The starting design was a helical minibinder of 78 residues, set against a bacterial protein containing a tyrosine-specific protein phosphatase domain. All structures and outcomes here were computed, so experiments might show different effects on binding.

Target sequence: MGRPANEVASRGTTLEAGGEKREATAMPNWVIEGVLATSPRPGFRPGPEHSVPAGVVEEWLLETLEFGISSVICLIGRDQLWLYRKSVPEGLIERYRSAGLHVEHIGTQDQQTHPFTPEQYDRAWHAFKRMPKPVLVHCSAGMDRTGRIVKHILDQLGSGEGSAAAG

Starting design: SEEEALSEIRAFLRVFAKIIGWEYTEEDIDDLAKLILELGFEKDKKEFKEIMKEKNLSKEDVEILEKRLEKIKKKIKQ

The predicted pose of the binder on its target:
Amino acid sequence: MGRPANEVASRGTTLEAGGEKREATAMPNWVIEGVLATSPRPGFRPGPEHSVPAGVVEEWLLETLEFGISSVICLIGRDQLWLYRKSVPEGLIERYRSAGLHVEHIGTQDQQTHPFTPEQYDRAWHAFKRMPKPVLVHCSAGMDRTGRIVKHILDQLGSGEGSAAAG
Amino acid sequence: SEEEALSEIRAFLRVFAKIIGWEYTEEDIDDLAKLILELGFEKDKKEFKEIMKEKNLSKEDVEILEKRLEKIKKKIKQ
Repeated sequence: MGRPANEVASRGTTLEAGGEKREATAMPNWVIEGVLATSPRPGFRPGPEHSVPAGVVEEWLLETLEFGISSVICLIGRDQLWLYRKSVPEGLIERYRSAGLHVEHIGTQDQQTHPFTPEQYDRAWHAFKRMPKPVLVHCSAGMDRTGRIVKHILDQLGSGEGSAAAG
Repeated sequence: SEEEALSEIRAFLRVFAKIIGWEYTEEDIDDLAKLILELGFEKDKKEFKEIMKEKNLSKEDVEILEKRLEKIKKKIKQ
């Protein structure tokens, strides 16, 4: 069952732009359906970082909630959080929480210069175990940092349970 | 004065964005400067310092940015 609810609520697996087709759209993808998902950050696009408009953040939140997400593990660092300073004066993490999401923020940078520590992997795993499912993990593009955290979570689930276990 | 503080905040943001490699429009710069002053510079100053640490900036870049942050602080106190 690839992504039936996700196909209705999913946007951004393909590079759908703008109101739809001009820029990459954040699209959650199930890693484990109903349990663990991934996406890019709100407003991610390749190239230089830019100030992210409020409408883009709100659309991302609506899509995330419609996807059924209850919790977020947010991996972006303070520098990328600041891209939302104008549009979300209370802060992106606080906006997630005010939308009803549980949030664990583990601020990280590029893995080549700031590899995850065992403590950060541990923190992500324990947050995943503790938080209401489904859990969405995101970084900037939703690929490198997110993939490493997701792999760690999957490894932990496989070592104690089946990979198909739901929280 | 408030106008002098705003001018210094805008100057800081331009240098910061250039060093970090971010694309900010002048409209973004203007809006952000007003927001920083209105909501309290000290909180954003702390964030900028944390960002500088996270980005592992050169000694020279950190000196430039911190000097400007102190200049902003002085203009706000005037």

The binder's Leu13, Trp22, Tyr24, Leu32, Ile36, Phe48 and Ile51 gathered around Trp82 on a target helix. Salt bridges ringed this cluster: binder Asp28 and Asp31 paired with target Lys86, binder Asp44 with target Arg85, binder Glu47 with target Arg78, and binder Lys55 with target Asp79. Each round mutated the incumbent, the best design so far, and mutations were carried forward only when the variant scored above it.

## Round 1: L32E+E47L

L32E+E47L scored far below the starting design. Binder Leu32 had rested against target Trp82, Arg85 and Lys86, while binder Glu47 had paired with target Arg78. The variant could not be placed reliably on the target. Putting a charge in the hydrophobic cluster and removing a salt bridge could each have hurt.

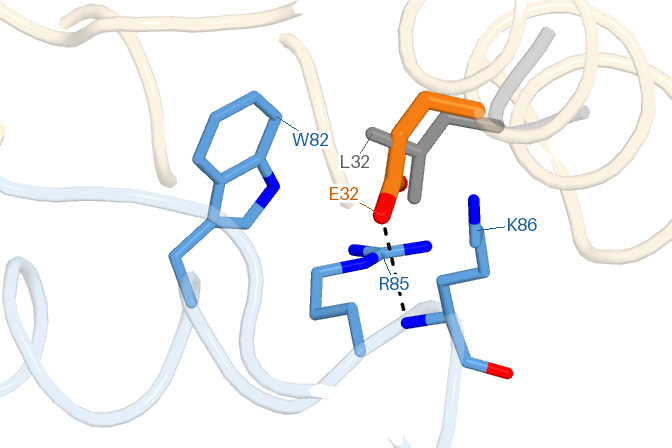
L32E beside target Trp82, Arg85 and Lys86, with the old side chain gray, the new one orange and target residues blue. Each close-up shows one of several predicted models, with close polar atoms joined by dashes; the text counts only contacts that most of the models share.

## Round 2: E47L

E47L alone also scored far below the starting design. The leucine lay against target Arg78 and Trp82 but could not form glutamate's salt bridge. Binder Glu50 paired with that arginine instead, evidently without making up the loss, which suggested that the location of the negative charge mattered.

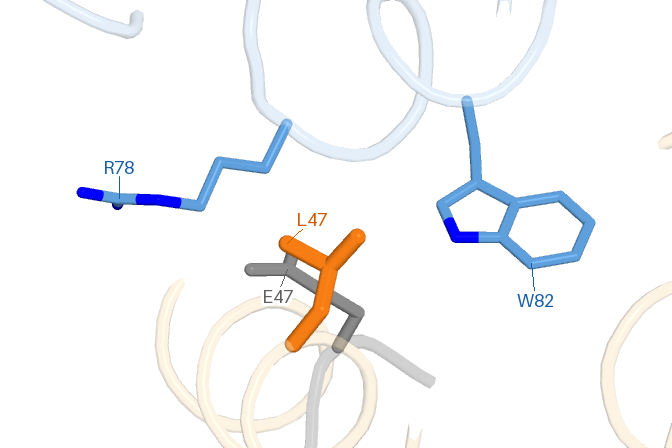
E47L beside target Arg78 and Trp82.

## Round 3: L13K+L35P+E54D+K55R

With L13K+L35P+E54D+K55R, the design scored far below the incumbent. Binder Leu13 had touched target Trp82, and binder Leu35 target Arg85. Binder Glu54 had hydrogen-bonded to target Arg78, Gln109 and His114, and binder Lys55 had paired with target Asp79. No dependable arrangement emerged for the variant. A lysine in the cluster and a proline within a helix were plausible causes, though neither was isolated.

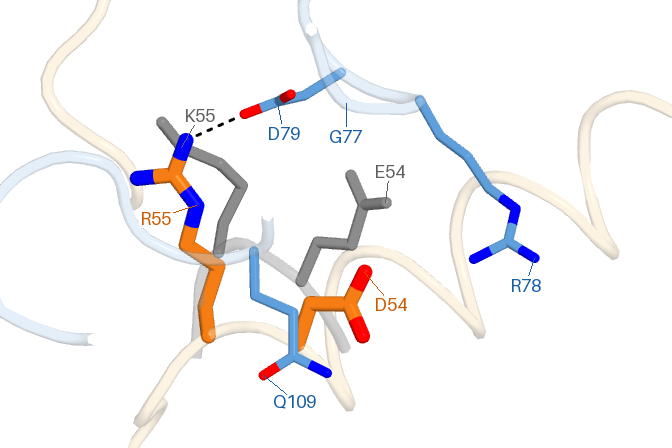
E54D and K55R near target Gly77, Arg78, Asp79 and Gln109.

## Round 4: I9L+W22Y+Y24F+E50L

I9L+W22Y+Y24F+E50L scored above the starting design and became the incumbent. In the binder's loop, Tyr22 kept tryptophan's contacts with target Glu49, Asp79 and Leu83, gave up Trp82, and added a hydrogen bond to the Asp79 backbone. Binder Phe24 retained target Ser51 and Trp82 while also reaching His50 and Leu83.

Binder Leu50 lay against target Arg78 as the glutamate had, and position 9 made no lasting contact before or after. The smaller aromatic side chains may have let the loop settle more closely, but no single mutation could be credited.

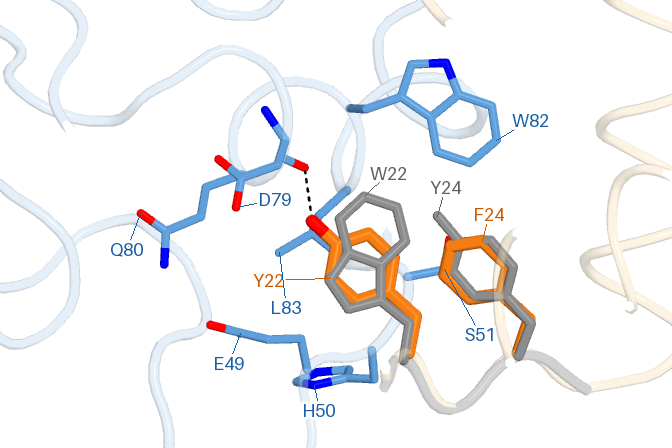
W22Y and Y24F among target Glu49, His50, Ser51, Asp79, Trp82 and Leu83.

## Round 5: L32F

L32F scored below the new incumbent. The phenylalanine still met target Trp82 and Lys86 but traded Arg85 for Ser51, and contacts shifted as far away as binder Glu54. The ring probably fitted this space less well than leucine, despite being hydrophobic too.

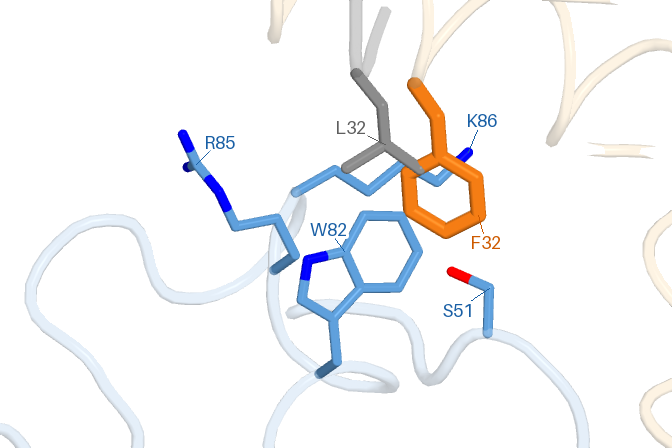
L32F with target Ser51, Trp82, Arg85 and Lys86.

## Round 6: F16K

The single mutation F16K scored far below the incumbent. Binder Phe16 had leaned on target Trp82, and with lysine there the binder's placement became uncertain. A charge in this nonpolar neighborhood may have disrupted the interface, the binder's own fold, or both.

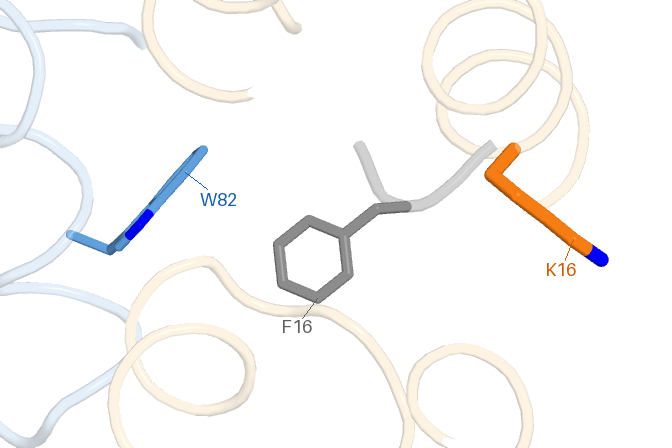
F16K near target Trp82, with the variant laid onto the earlier design's pose.

## Round 7: L35K+L50Q

Together, L35K+L50Q scored far below the incumbent. Binder Leu35 had covered target Arg85 and Pro89, whereas the lysine only grazed Lys86. Binder Gln50 preserved the contact with target Arg78. Lost packing and a positive charge beside basic target residues made position 35 the likelier cause, although the mutations were not separated.

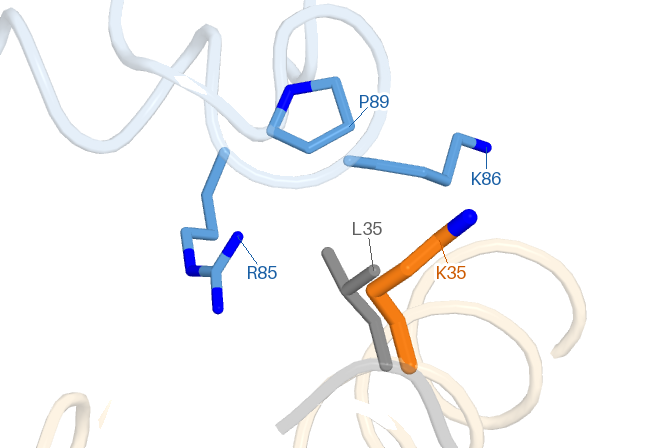
L35K near target Arg85, Lys86 and Pro89.

## Round 8: L13Y+E23V

The variant L13Y+E23V scored below the incumbent. Binder Tyr13 still touched target Trp82. Binder Val23 kept the contact with target Pro48, added His50, and preserved the hydrogen bond to Glu49, which ran between backbones and needed no particular side chain. Elsewhere, contacts were both gained and lost, leaving no clear explanation.

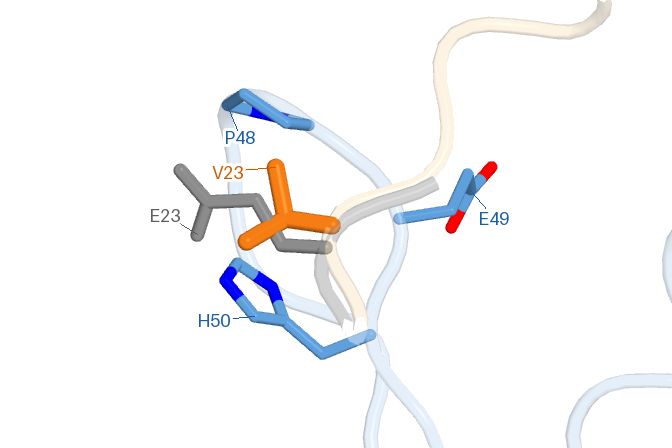
E23V alongside target Pro48, Glu49 and His50.

## Round 9: L39E

L39E scored above the incumbent and took its place. Binder Leu39 had only brushed target Arg85 and Pro89, but the glutamate formed a salt bridge with Arg85. The backbone of binder Glu54 also gained a hydrogen bond to target His114. The improvement probably came from turning a marginal hydrophobic contact into a charge pair at the rim of the interface.

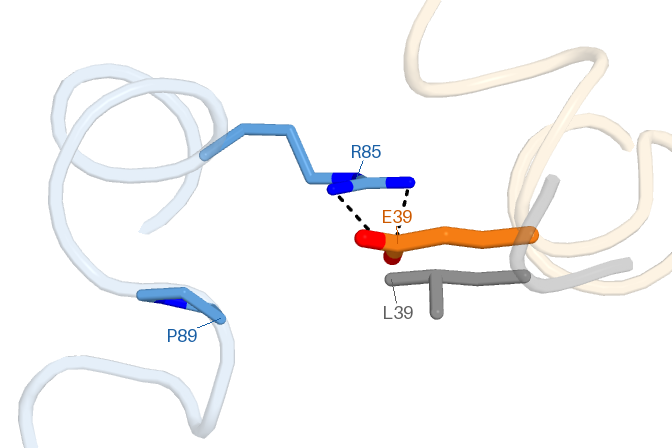
L39E beside target Arg85 and Pro89.

## Round 10: K77N

K77N scored about level with the incumbent and was not kept. Neither lysine nor asparagine made a steady target contact from this position in the binder's fourth helix, consistent with the lack of effect.

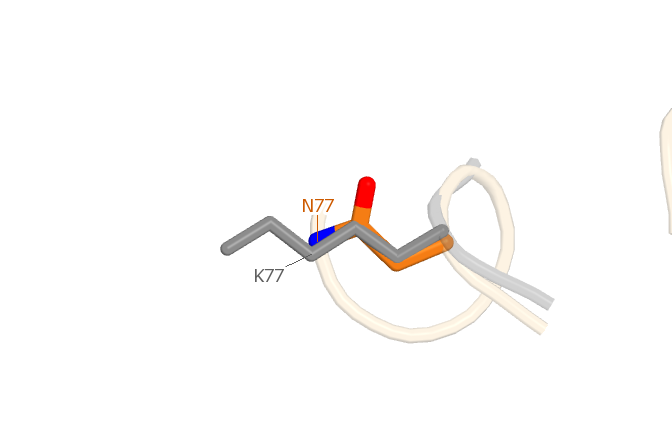
K77N, with no target residue close enough to be drawn.

## Round 11: F24W

With F24W, the design scored far below the incumbent. Binder Phe24 had nestled among target His50, Ser51, Trp82 and Leu83, and the tryptophan retained only Trp82. Its larger ring system apparently did not fit where phenylalanine had bridged the target's loop and helix.

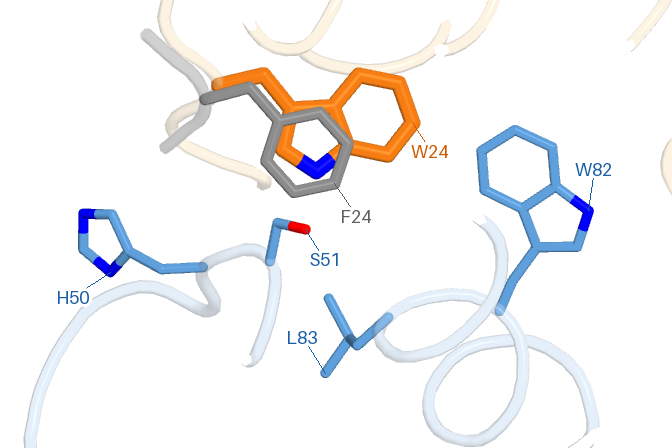
F24W among target His50, Ser51, Trp82 and Leu83.

## Round 12: D28H

D28H scored far below the incumbent. Histidine stayed against target Ser51 but lost aspartate's salt bridge with Lys86, and binder Phe24 slipped away from that serine. Being mostly uncharged at neutral pH, histidine was probably a poor partner for the lysine.

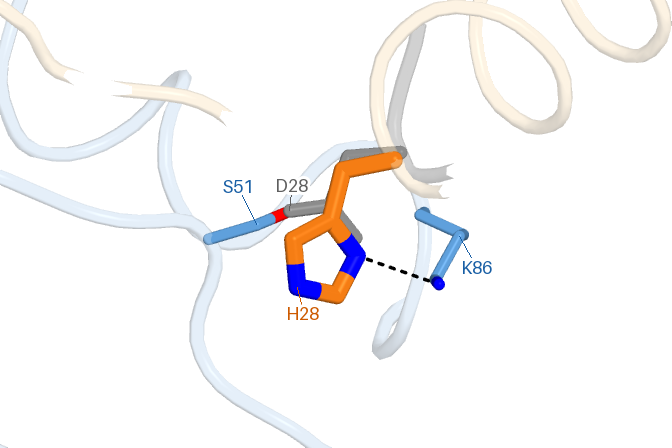
D28H with target Ser51 and Lys86.

## Round 13: E47R+K55W

The pair E47R+K55W scored far below the incumbent. Binder position 47 lost its salt bridge with target Arg78, and the new arginine lay on target Trp82, close to the like charge of Arg85. Binder Trp55 touched target Asp79 but could not pair with its charge as lysine had. Both mutations plausibly eroded the electrostatic match, in unknown proportions.

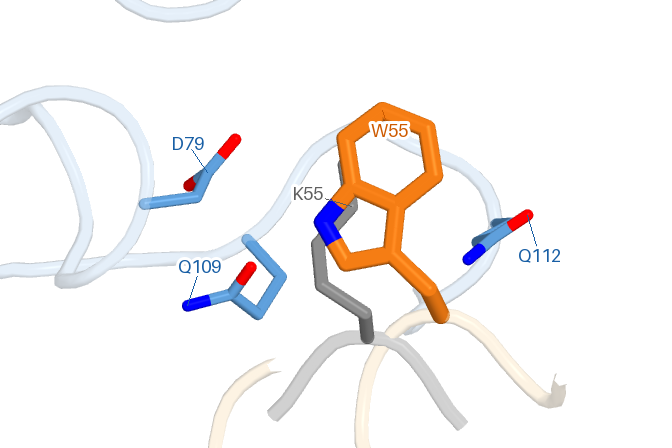
K55W near target Asp79, Gln109 and Gln112.

## Round 14: I36W

I36W scored below the incumbent. Binder Ile36 had made only glancing contact with target Trp82 and Arg85, and the much larger tryptophan merely skimmed Arg85. Contacts also shifted around binder Glu54, so the added bulk may have nudged the binder's helices without enlarging the interface.

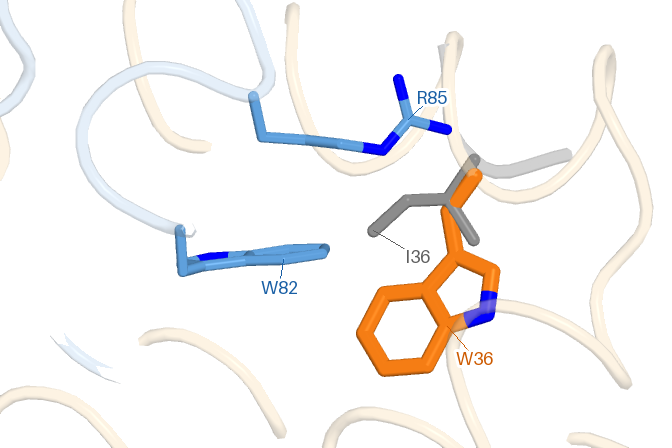
I36W near target Trp82 and Arg85.

## Round 15: D31P+L35I+E39R+F48I

The combination D31P+L35I+E39R+F48I scored below the incumbent. Binder Pro31 still touched target Lys86, but without a salt bridge. Binder Arg39 hydrogen-bonded to the backbone of target Pro89, yet put a like charge beside Arg85, glutamate's former partner. Binder Ile35 and Ile48 kept their respective contacts with target Lys86 and Trp82. The lost charge pairs offered one explanation, and proline in a helix another.

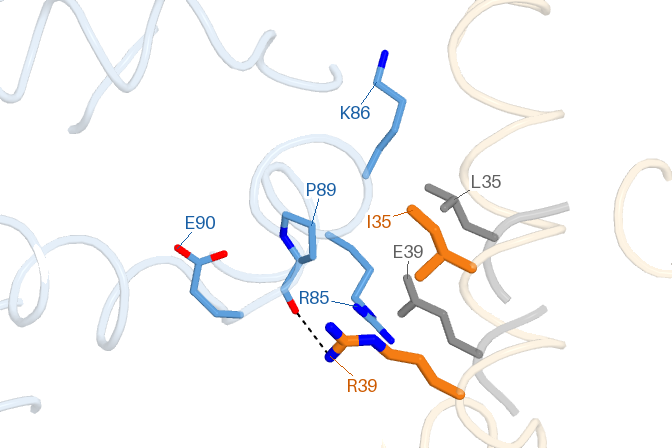
E39R and L35I near target Arg85, Lys86, Pro89 and Glu90.

## Round 16: L35T

On its own, L35T scored below the incumbent. Binder Leu35 had rested on target Lys86, while the shorter, more polar threonine scarcely reached Arg85. Lysine and arginine carry their charges on long hydrocarbon stems, and leucine seemed better suited to covering them.

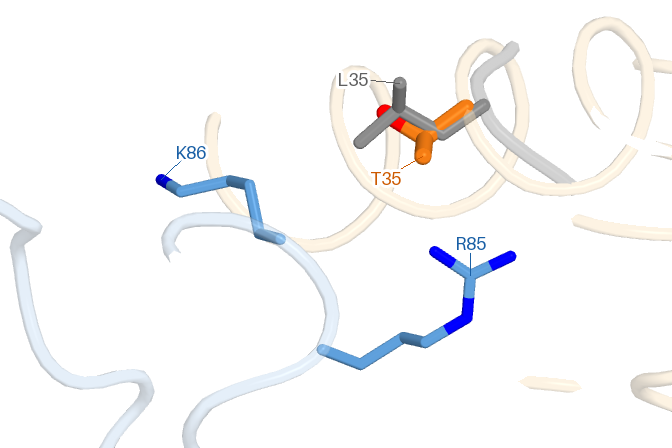
L35T beside target Arg85 and Lys86.

## Round 17: D28E+L35R+L50I+N56H

D28E+L35R+L50I+N56H scored far below the incumbent. Binder Glu28 kept its negative charge yet lost the salt bridge to target Lys86, hinting that side-chain length mattered. Binder Arg35 touched that lysine and hydrogen-bonded to its backbone, but brought positive charge to a basic patch.

Binder Ile50 stayed on target Arg78, and binder His56 gained a hydrogen bond to target His114. Any benefit there may have been outweighed at positions 28 and 35.

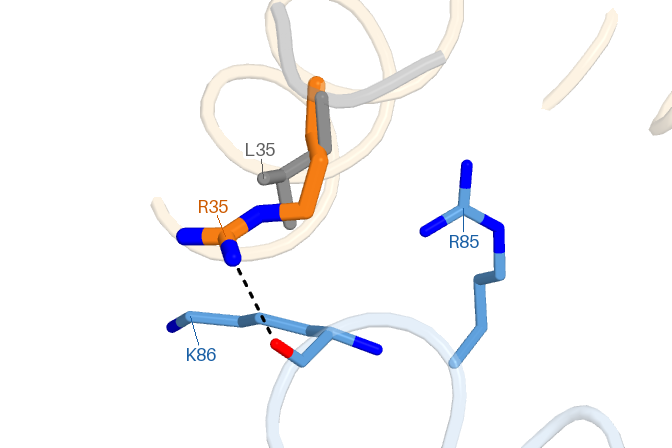
L35R beside target Arg85 and Lys86.

## Round 18: I20L+N56E

I20L+N56E scored above the incumbent and replaced it. Binder Asn56, in a loop, had hardly reached target His114, whereas the longer glutamate lay against it and formed a hydrogen bond. Binder position 20 had no steady target contact in either form.

Elsewhere, binder Phe16 regained contact with target Trp82, binder Tyr22 stopped packing against target Asp79, and binder Glu54 lost its backbone hydrogen bond to target His114. Glu56 offered the more direct explanation, but an internal effect of Leu20 could not be excluded.

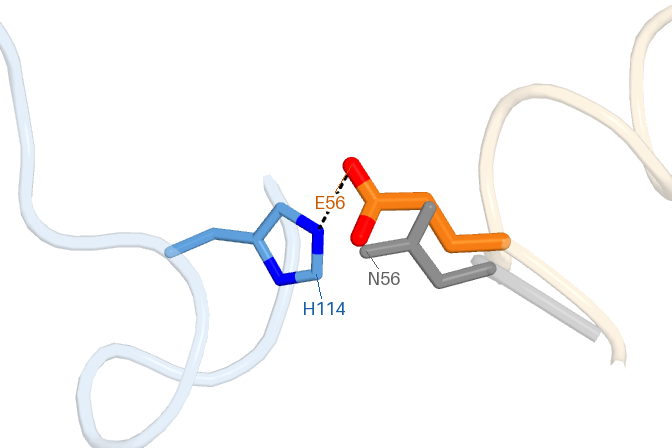
N56E beside target His114.

## The final design

The best design overall carried I9L+I20L+W22Y+Y24F+L39E+E50L+N56E. It scored far above the starting design, and its interface was predicted with confidence.

Final sequence: SEEEALSELRAFLRVFAKILGYEFTEEDIDDLAKLILEEGFEKDKKEFKLIMKEKELSKEDVEILEKRLEKIKKKIKQ

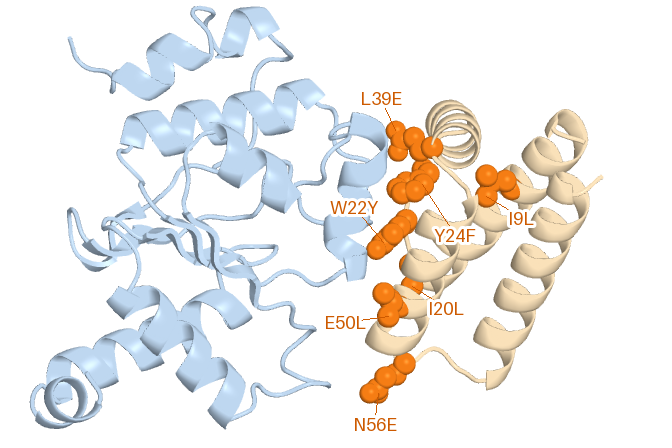
The final complex, with the target pale blue, the binder pale orange and the side chains that differ from the start as orange spheres.

## What the predictions favored

The predictions favored a hydrophobic cradle for target Trp82, built from binder Leu13, Phe16, Phe24, Leu32, Phe48 and Ile51. Beside it, binder Leu35 covered target Arg85 and Lys86. In the binder's loop, Tyr22 hydrogen-bonded to the backbone of target Asp79, and the backbone of position 23 to that of target Glu49.

Around the cradle, they favored acidic binder side chains facing basic ones: Asp28 and Asp31 for target Lys86, Glu39 and Asp44 for target Arg85, and Glu47 for target Arg78. Single mutations supported this at positions 28, 39 and 47. Binder Lys55 supplied the opposite charge for target Asp79, while binder Glu54 and Glu56 offered hydrogen bonds to target Gln109 and His114, respectively.

The changes to avoid, by these predictions, were charges inside the cradle, larger rings at binder positions 24, 32 and 36, polar or basic replacements for binder Leu35, and the loss of an established salt bridge, even in exchange for extra packing.